# Reading a minibinder's interface with NADH-quinone oxidoreductase

The starting design is a 64-residue minibinder that lays four strands against NADH-quinone oxidoreductase from Novimethylophilus kurashikiensis. All structures and binding effects here come from computation, not measurement.

Target: MPKGRGLNDSVKEQLLVPAPHPATPILNPSTGTHEFGRFPEINSRHVKFPAGPIVLRHGQHRGPNSGFGLVHIWKEHFPVHDSVDQASSHVIGFIQNILRPGSKIHYESELGRRANRPLVWRNREGTAILELREDTDGPVYSIVTAFRSRGPVGFQIGSL

Starting design: YHFYEYRAFKKKVYINGKLYKILIAIDIEINDDILYIPIQIIIKYPDGTRTYYYLYFEIDLKDQ

Co-folded model of the target and the binder:
């Protein structure tokens, strides 16, 4: 059945652009840029990943285990914060601590999970899951989620 | 049930000798019975600035 005007309420809501826009990059306050780290080129027998910047987007939280970016990390893993401003500061600091030089890069091969998702782990801090995407100036790694963890999953493929 | 696919389209466009770069990224994800299609559009203008558009479709496959 075609949805005229012509869309029912559920489809109509899906056409609206959320505010702030989910693709909006978040400024890294430590550098004044949108880069939260730099992913190295990895070229091994098992996986290949191009070099590129690591970025955080505003994102969207669609429900448990569904979403990406700042809002998703906030709602899924740091929900005690009552405002996006308070949550943003905390989440950004947490991500910065995970993405320091020397943090380990892992890849979890088992899952039918998306092949384009490496992860960065920092002992005593946590894990950030990244997603390789295209950008106008080349590859980028968008932060999907991040959380406290006692150890990495998968196998090490490199380091930041 | 879980399905995921990603496609990106990139195009360079010259208008009056000035370069624009256009990226359209489309995700298609099915999680249980919900189909998600987020679409990201990035336009990079000749002066290096960028605009971002985000379209999002969520379709309940059990609806109807």
């Amino acid at each position: 059945m075609p949805k005229g005007r012509g869309l029912n309420d559920s489809v109509k809501e899906q056409l609206l652009v959320p505010a702030p826009h989910p693709a909006t990059p978040i400024l890294n306050p430590s550098t004044g840029t949108h880069e939260f780290g730099r992913f190295p080129e990895i070229n091994s027998r098992h996986v290949k990943f191009p070099a590129g910047p690591i970025v955080l987007r505003h994102g969207q939280h669609r429900g448990p285990n569904s979403g990406f970016g700042l809002v998703h990390i906030w709602k899924e893993h740091f929900p005690v914060h009552d405002s996006v401003d308070q949550a943003s500061s905390h989440v950004i600091g947490f991500i910065q601590n995970i993405l320091r030089p020397g943090s380990k890069i892992h890849y979890e091969s088992e899952l039918g999970r998306r092949a384009n998702r490496p992860l960065v782990w920092r002992n005593r801090e946590g894990t950030a899951i990244l997603e390789l995407r295209e950008d106008t100036d080349g590859p980028v790694y968008s932060i999907v989620t991040a959380f406290r963890s006692r150890g990495p999953v998968g196998f090490q493929i490199g380091s930041l | 049930y879980h399905f995921y696919e990603y496609r990106a389209f990139k195009k360079k466009v010259y208008i009056n000798g000035k370069l624009y770069k256009i990226l359209i990224a489309i995700d298609i994800e099915i999680n249980d019975d919900i189909l998600y299609i987020p679409i990201q559009i990035i336009i990079k203008y000749p002066d290096g600035t960028r605009t971002y558009y985000y379209l999002y479709f969520e379709i309940d496959l059990k609806d109807q």

The binder's Lys10, Lys21, Lys44 and Arg50 form salt bridges with an acidic stretch, target Glu134 to Asp137. Nearby the charges reverse: binder Asp27 pairs with target Arg133, and binder Glu29 with target Arg62 and Arg114. On strand 4, the binder's Tyr52 and Tyr54 lie against the target loop running from His21 to Pro25.

Each round makes its swaps in the running best, initially this design, and is compared with it. Residues belong to the binder unless identified as the target's.

## The acidic loop and the neighboring arginines

Problem: Round 1 makes Tyr4Leu/Leu23Phe/Lys44Glu, on strands 1, 2 and 3. What happens?

Solution: Predicted binding is weaker. Tyr4 originally hydrogen-bonds to target Glu131, Leu23 rests against target Glu134 and Asp135, and Lys44 pairs with target Asp137. The variant cannot be placed reliably, so repulsion between Glu44 and that aspartate is only one plausible cause.

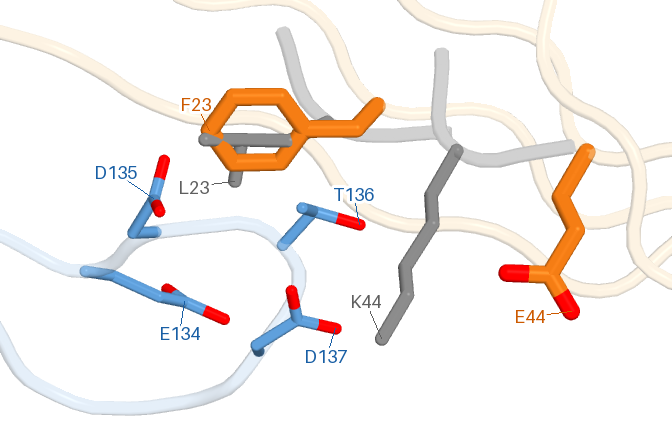
Leu23Phe and Lys44Glu, old side chains in gray and new in orange, beside target Glu134 to Asp137 in blue. These views use one predicted model apiece and draw its polar contacts as dashes; the text counts only contacts that most of the models share.

Problem: What does Lys44Ile/Arg50Glu, on strands 3 and 4, do in round 2?

Solution: Predicted affinity decreases sharply. Lys44 and Arg50 both bridge to target Asp137, and Arg50 also reaches target Asp135. No dependable pose emerges, but removing both positive charges and adding a negative one probably suits this acidic loop poorly.

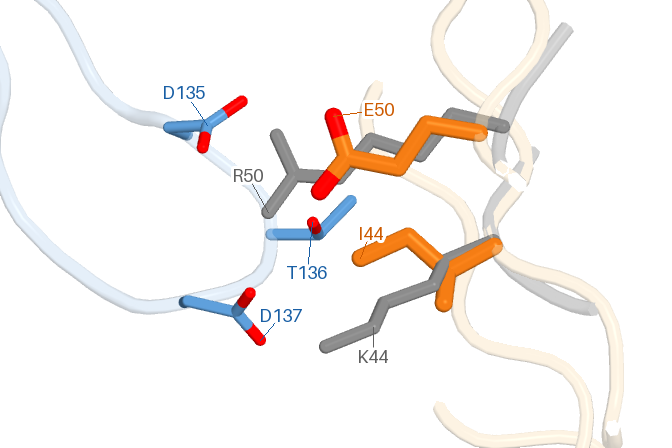
Arg50Glu and Lys44Ile, overlaid on the earlier pose, with target Asp135, Thr136 and Asp137.

Problem: Round 3 tries Ala25Ser/Pro38Asp on strands 2 and 3. Which way does the prediction move?

Solution: Predicted binding is stronger, and both swaps enter the running best. Pro38 has no steady partner, whereas Asp38 hydrogen-bonds to target Gln60 and forms a salt bridge with target Arg62. Ser25, like alanine, only grazes target Arg133. Aspartate seems the likelier contributor, though it is not tested alone and the binder also shifts, joining Tyr54 to target Leu15 by a backbone hydrogen bond.

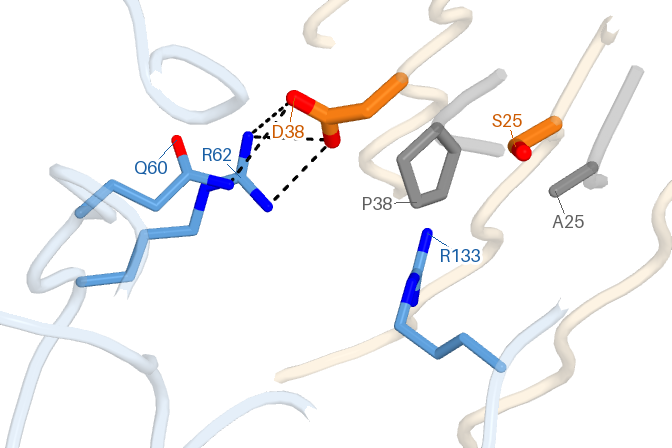
Pro38Asp and Ala25Ser with target Gln60, Arg62 and Arg133.

Problem: How does His2Asn/Ser25Arg, on strands 1 and 2, fare in round 4?

Solution: The predicted effect is strongly negative. His2 has no stable contact to lose, while Ser25 sits near target Arg133. A long, positive arginine could crowd and repel that residue, although the new arrangement is uncertain.

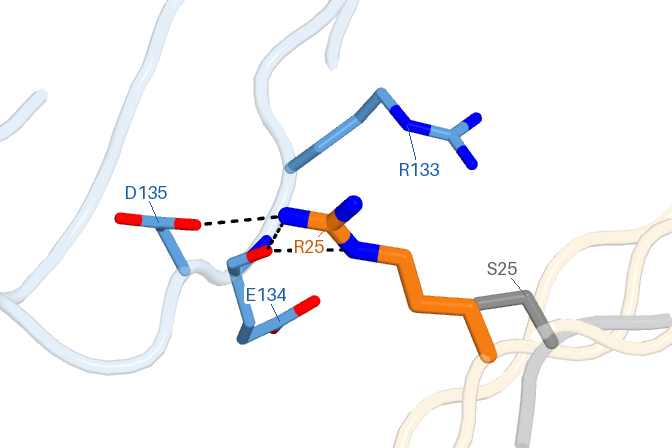
Ser25Arg near target Arg133, Glu134 and Asp135.

Problem: Round 5 brings Asp38Tyr/Ile42Gln/Leu55Lys to strands 3 and 4. Does it help or hurt?

Solution: It is predicted to impair binding. Tyr38 still touches and hydrogen-bonds to target Arg62 but cannot form the salt bridge. Lys55 gives up leucine's hydrophobic contact with target Val11 and Leu15. In the shifted pose, Gln42 adds hydrogen bonds to target Asp135 and Thr136, apparently too little compensation.

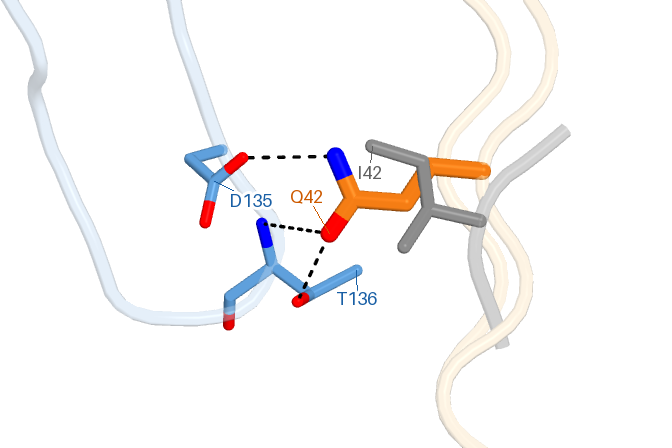
Ile42Gln beside target Asp135 and Thr136.

Problem: What follows from Leu23Phe/Ile42Val/Phe57Tyr, on strands 2, 3 and 4, in round 6?

Solution: Predicted binding is much weaker. Beforehand, Leu23 meets target Glu134 and Asp135, Ile42 meets target Thr136, and Phe57 meets target Leu7. No charge changes, which suggests a problem of fit, but without a trustworthy pose the cause stays open.

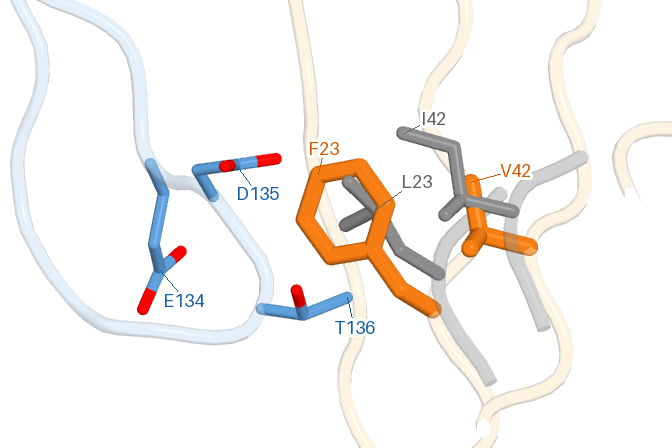
Leu23Phe and Ile42Val with target Glu134, Asp135 and Thr136.

Problem: Round 7 combines Leu23Phe/Lys44Gln/Arg50Glu across the same strands. What should we expect?

Solution: The set is predicted to be very harmful, and its placement is unresolved. Glutamine is polar but cannot replace Lys44's salt bridge, and Glu50 presumably repels the target aspartates that arginine attracts. Phe23 may add to the damage.

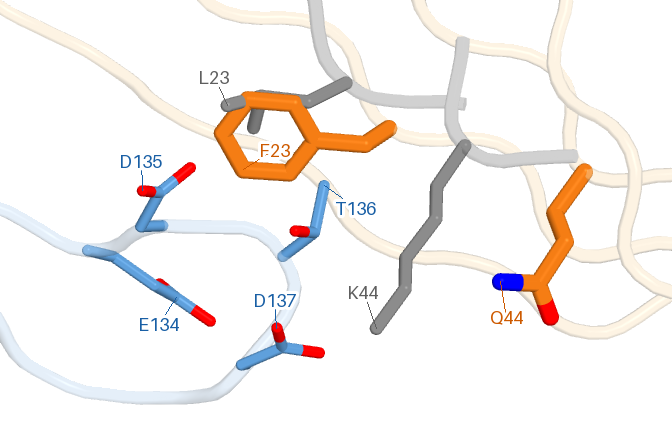
Leu23Phe and Lys44Gln along target Glu134 to Asp137.

Problem: And Leu23Lys/Glu29Asp, both on strand 2, in round 8?

Solution: Predicted affinity decreases greatly. Lysine might seem suited to target Glu134 and Asp135, but it lacks leucine's branched, nonpolar shape. Aspartate may be too short to keep Glu29's links to target Arg62 and Ser66. The model offers no reliable structure to separate these explanations.

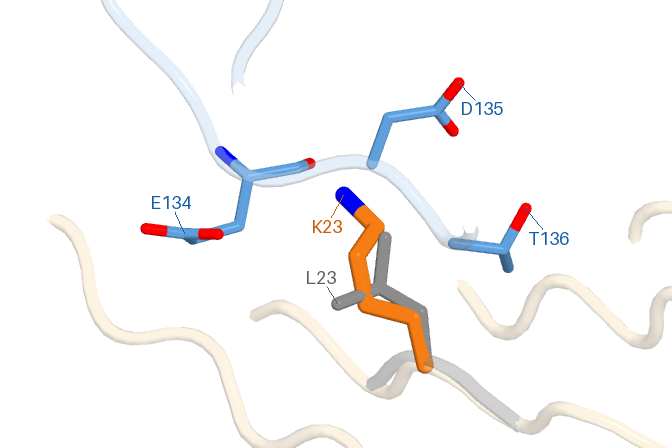
Leu23Lys, superimposed on the earlier pose, with target Glu134, Asp135 and Thr136.

## The flanks of the interface

Problem: Round 9 puts Tyr4Trp/Tyr6Arg/Glu29His on strands 1 and 2. What is the result?

Solution: The predicted effect is negative. Trp4 keeps contact with target Arg114 but loses the hydrogen bond to target Glu131. Arg6 pairs with that glutamate, yet approaches the like charge of target Arg133 and drops tyrosine's bond to the target Glu134 backbone. The pose shifts, and His29 holds neither of glutamate's partners.

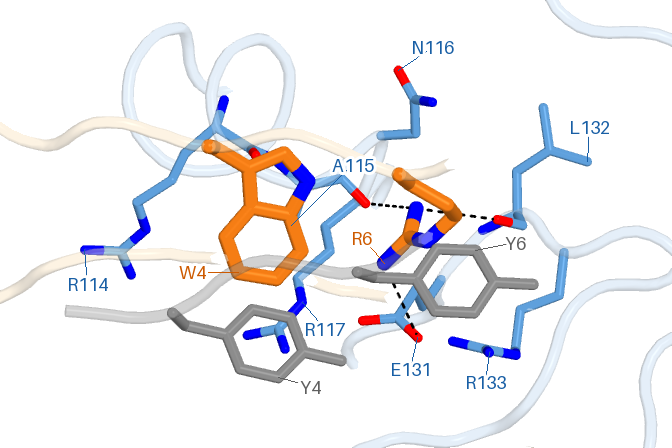
Tyr6Arg and Tyr4Trp with target Arg114 to Arg117 and Glu131 to Arg133.

Problem: How does strand 4 take Arg50Tyr/Leu55Arg in round 10?

Solution: Predicted binding is weaker. Tyr50 loses arginine's hold on target Asp135, Thr136 and Asp137. Arg55 merely brushes target Val11 and Gln14, where leucine nestles against target Val11 and Leu15. Lost charge pairing and lost hydrophobic contact may both matter.

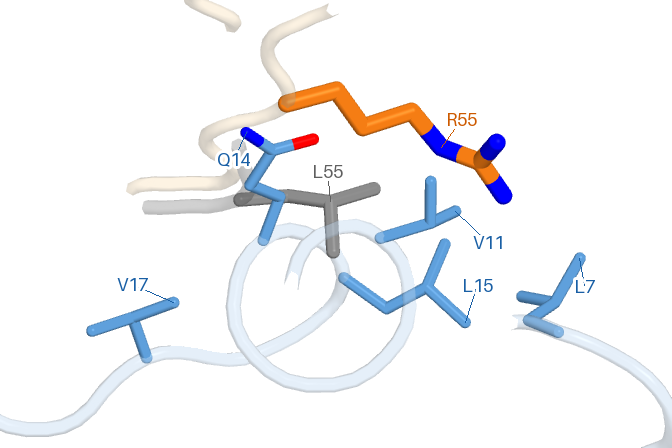
Leu55Arg among target Leu7, Val11, Gln14, Leu15 and Val17.

Problem: What about Arg50Lys/Leu55Ile at the same positions in round 11?

Solution: Predicted affinity increases, and this becomes the running best. Lys50 keeps the salt bridges to target Asp135 and Asp137, while Ile55 lies against target Leu7 and Leu15. Tyr52 gains a backbone hydrogen bond with target His21, and Tyr54 bonds to target Gln60. Keeping the chemistry while changing shape may let the strand settle better.

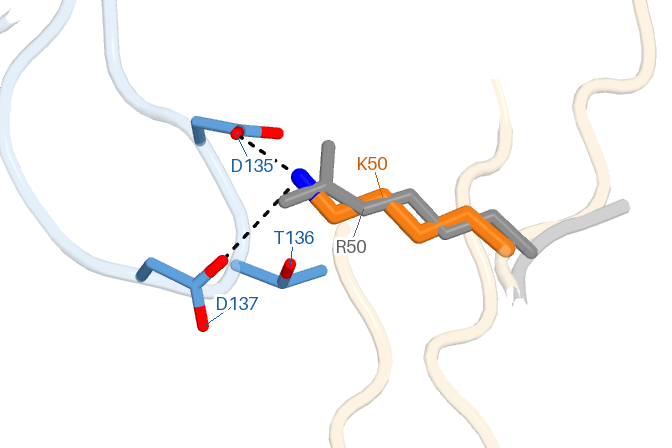
Arg50Lys beside target Asp135, Thr136 and Asp137.

Problem: Round 12 makes Tyr6Phe/Tyr36Arg on strands 1 and 3. How does it compare?

Solution: The pair is predicted to impair binding. Phe6 stays against target Arg133 but, lacking the hydroxyl, loses the bond to the target Glu134 backbone. Arg36 abandons tyrosine's contact with target Arg62, perhaps through repulsion, and the binder shifts.

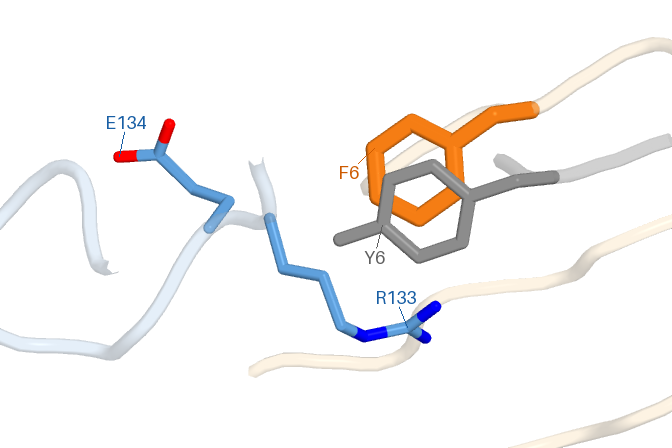
Tyr6Phe with target Arg133 and Glu134.

## The central strands and the target's N-terminal loop

Problem: What comes of Asp27Glu/Gln40Lys, on strands 2 and 3, in round 13?

Solution: Predicted binding is far weaker. In the running best, Asp27 pairs with target Arg133, and Gln40 hydrogen-bonds to target Arg57 and Arg133. Lysine would bring positive charge to those arginines, and the longer glutamate might fit poorly. Both ideas are tentative, since the variant's position is unclear.

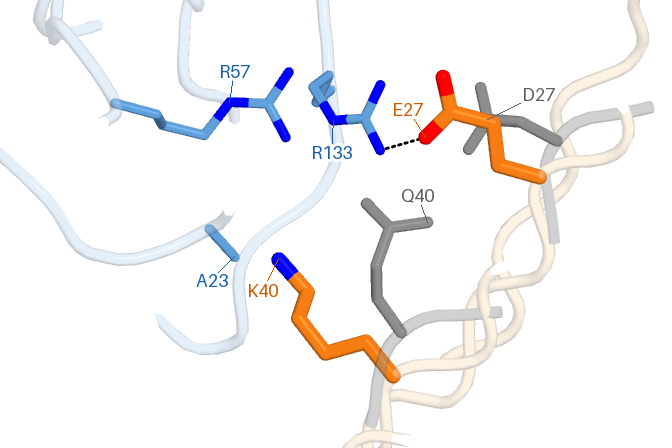
Asp27Glu and Gln40Lys with target Ala23, Arg57 and Arg133.

Problem: Round 14 tries Asp38Glu/Tyr52Asp/Ile55Thr on strands 3 and 4. Where does it land?

Solution: Predicted affinity is about the same, so the running best stays. Glu38 preserves the salt bridge to target Arg62. As the pose shifts, position 52 trades target Pro25 for contacts with target Ala19 and His21, and position 55 moves onto target Leu16. Gains and losses seem to cancel.

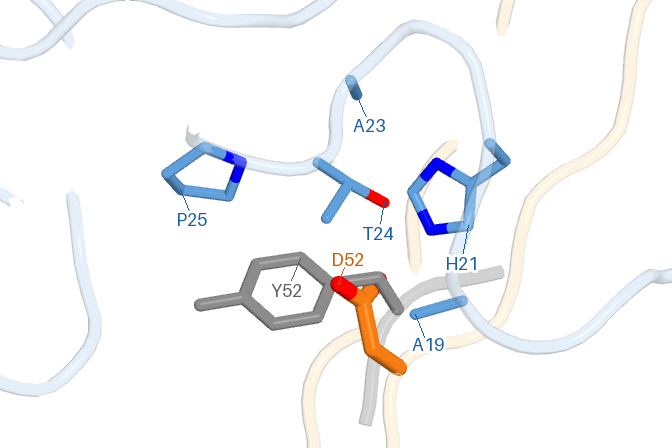
Tyr52Asp along target Ala19, His21, Ala23, Thr24 and Pro25.

Problem: What does round 15 yield with Val13Phe/Gln40Pro/Tyr56Lys, on strands 1, 3 and 4?

Solution: These swaps are predicted to improve binding, and all are carried forward. Position 56 leaves target Lys3 and Gly4 to touch target Val17 and hydrogen-bond to target Gln60, despite the nearby charge of target Arg62. Tyr54 gains packing and a backbone hydrogen bond with target Val17. A closer fit here may outweigh the loss of Gln40's hydrogen bonds. Position 13 has no steady target contact before or after, so its role is unexplained.

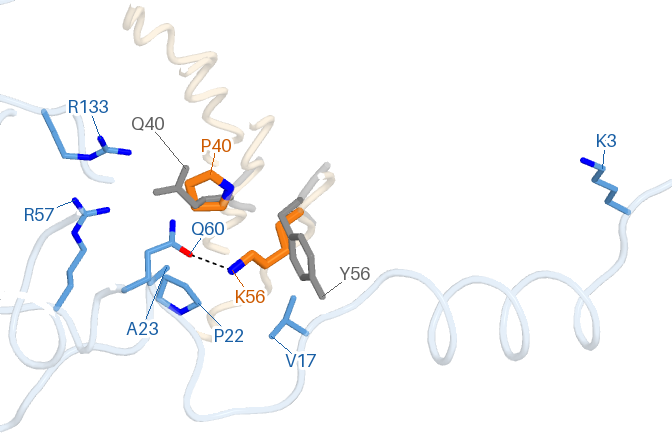
Tyr56Lys and Gln40Pro with target residues including Lys3, Val17, Ala23, Arg57, Gln60 and Arg133.

Problem: Round 16 introduces Ser25His/Tyr54Glu on strands 2 and 4. What happens?

Solution: The predicted effect is strongly negative, and no convincing pose is found. Tyr54 spans target Val17, His21, Pro22 and Ala23, a largely nonpolar surface that glutamate probably covers poorly. Histidine may also be too bulky beside target Arg133.

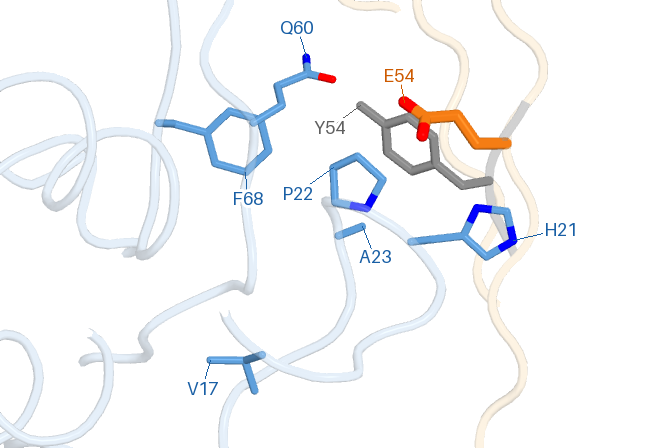
Tyr54Glu with target Val17, His21 to Ala23, Gln60 and Phe68.

Problem: How does His2Gln/Tyr53Met/Tyr54Met, on strands 1 and 4, do in round 17?

Solution: Predicted affinity decreases. Met54 retains target Pro22 and makes a backbone hydrogen bond with target His21, but loses target Val17 and Ala23. Position 53 moves from target Leu16 to His21, and Gln2 loses only a glancing contact. Flexible methionines may cover this loop less well than flat rings.

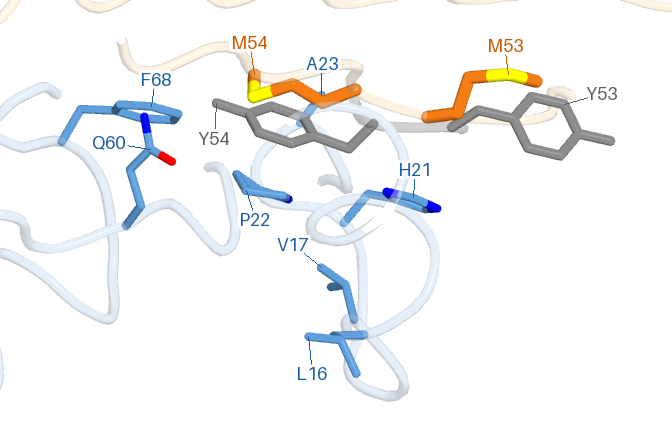
Tyr54Met and Tyr53Met near target Leu16, Val17, His21 to Ala23, Gln60 and Phe68.

Problem: Round 18 places His2Trp/Tyr36Trp on strands 1 and 3. What is the effect?

Solution: The swaps are predicted to be harmless but bring no clear gain, and are not kept. Trp36 lies against target Arg62 as tyrosine does, suggesting that either ring serves. Trp2 reaches target Arg113, whereas histidine skims target Arg114.

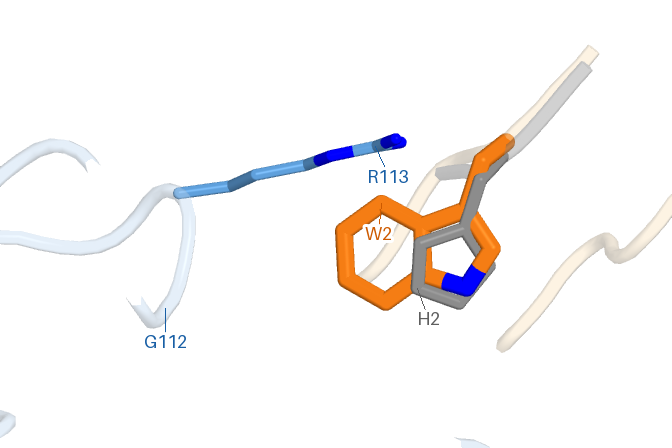
His2Trp near target Gly112 and Arg113, with the old binder overlaid on the new pose.

Problem: What does Asp38Val/Tyr54Ala, on strands 3 and 4, do in round 19?

Solution: It is predicted to be harmful. Valine cannot make aspartate's polar links to target Gln60 and Arg62, and Ala54 reaches only target His21, a small part of tyrosine's footprint. Either loss could account for the result.

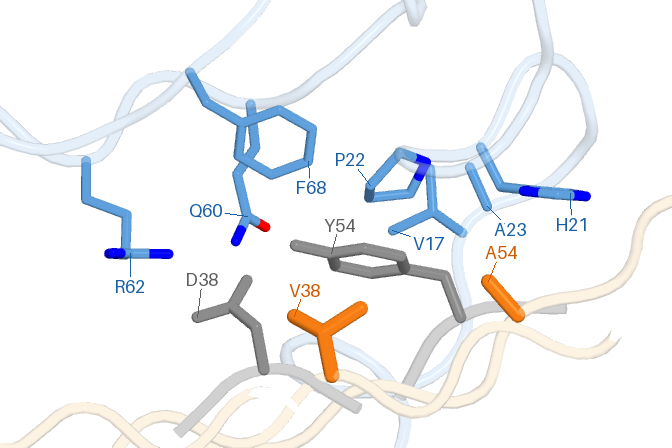
Tyr54Ala and Asp38Val with target Val17, His21 to Ala23, Gln60, Arg62 and Phe68.

## The whole interface

The overall best comes from round 15 and carries Val13Phe/Ala25Ser/Pro38Asp/Gln40Pro/Arg50Lys/Leu55Ile/Tyr56Lys. Its predicted binding is far stronger than the starting design's, and its interface is modelled with confidence.

Final design: YHFYEYRAFKKKFYINGKLYKILISIDIEINDDILYIDIPIIIKYPDGTKTYYYIKFEIDLKDQ

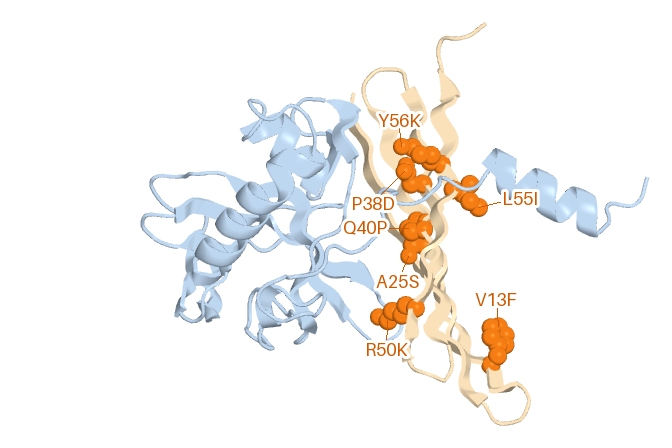
The final complex, with the target pale blue, the binder pale orange and side chains that differ from the start as orange spheres.

Because every round bundles swaps, preferences at single positions remain inferences. The predictions favor matching charge patch by patch. Lysines at 10, 44 and 50 face target Glu134, Asp135 and Asp137, while Asp27, Glu29 and an acid at 38 face target Arg133 and Arg62.

They also favor rings and compact hydrophobic side chains around those charges. Tyr54 covers the target loop from Val17 to Ala23, supported by Tyr53, Ile55 and Lys56, and an aromatic residue at 36 meets target Arg62. Tyr4 and Tyr6 supply hydrogen bonds, while Leu23 and Ile42 fit against the acidic stretch.

The predictions disfavor designs that remove positive charge at 44 or 50, remove the acid at 38, or replace the ring at 54. They also argue against bulk at 25, phenylalanine or lysine at 23, and positive side chains at 6, 36, 40 or 55.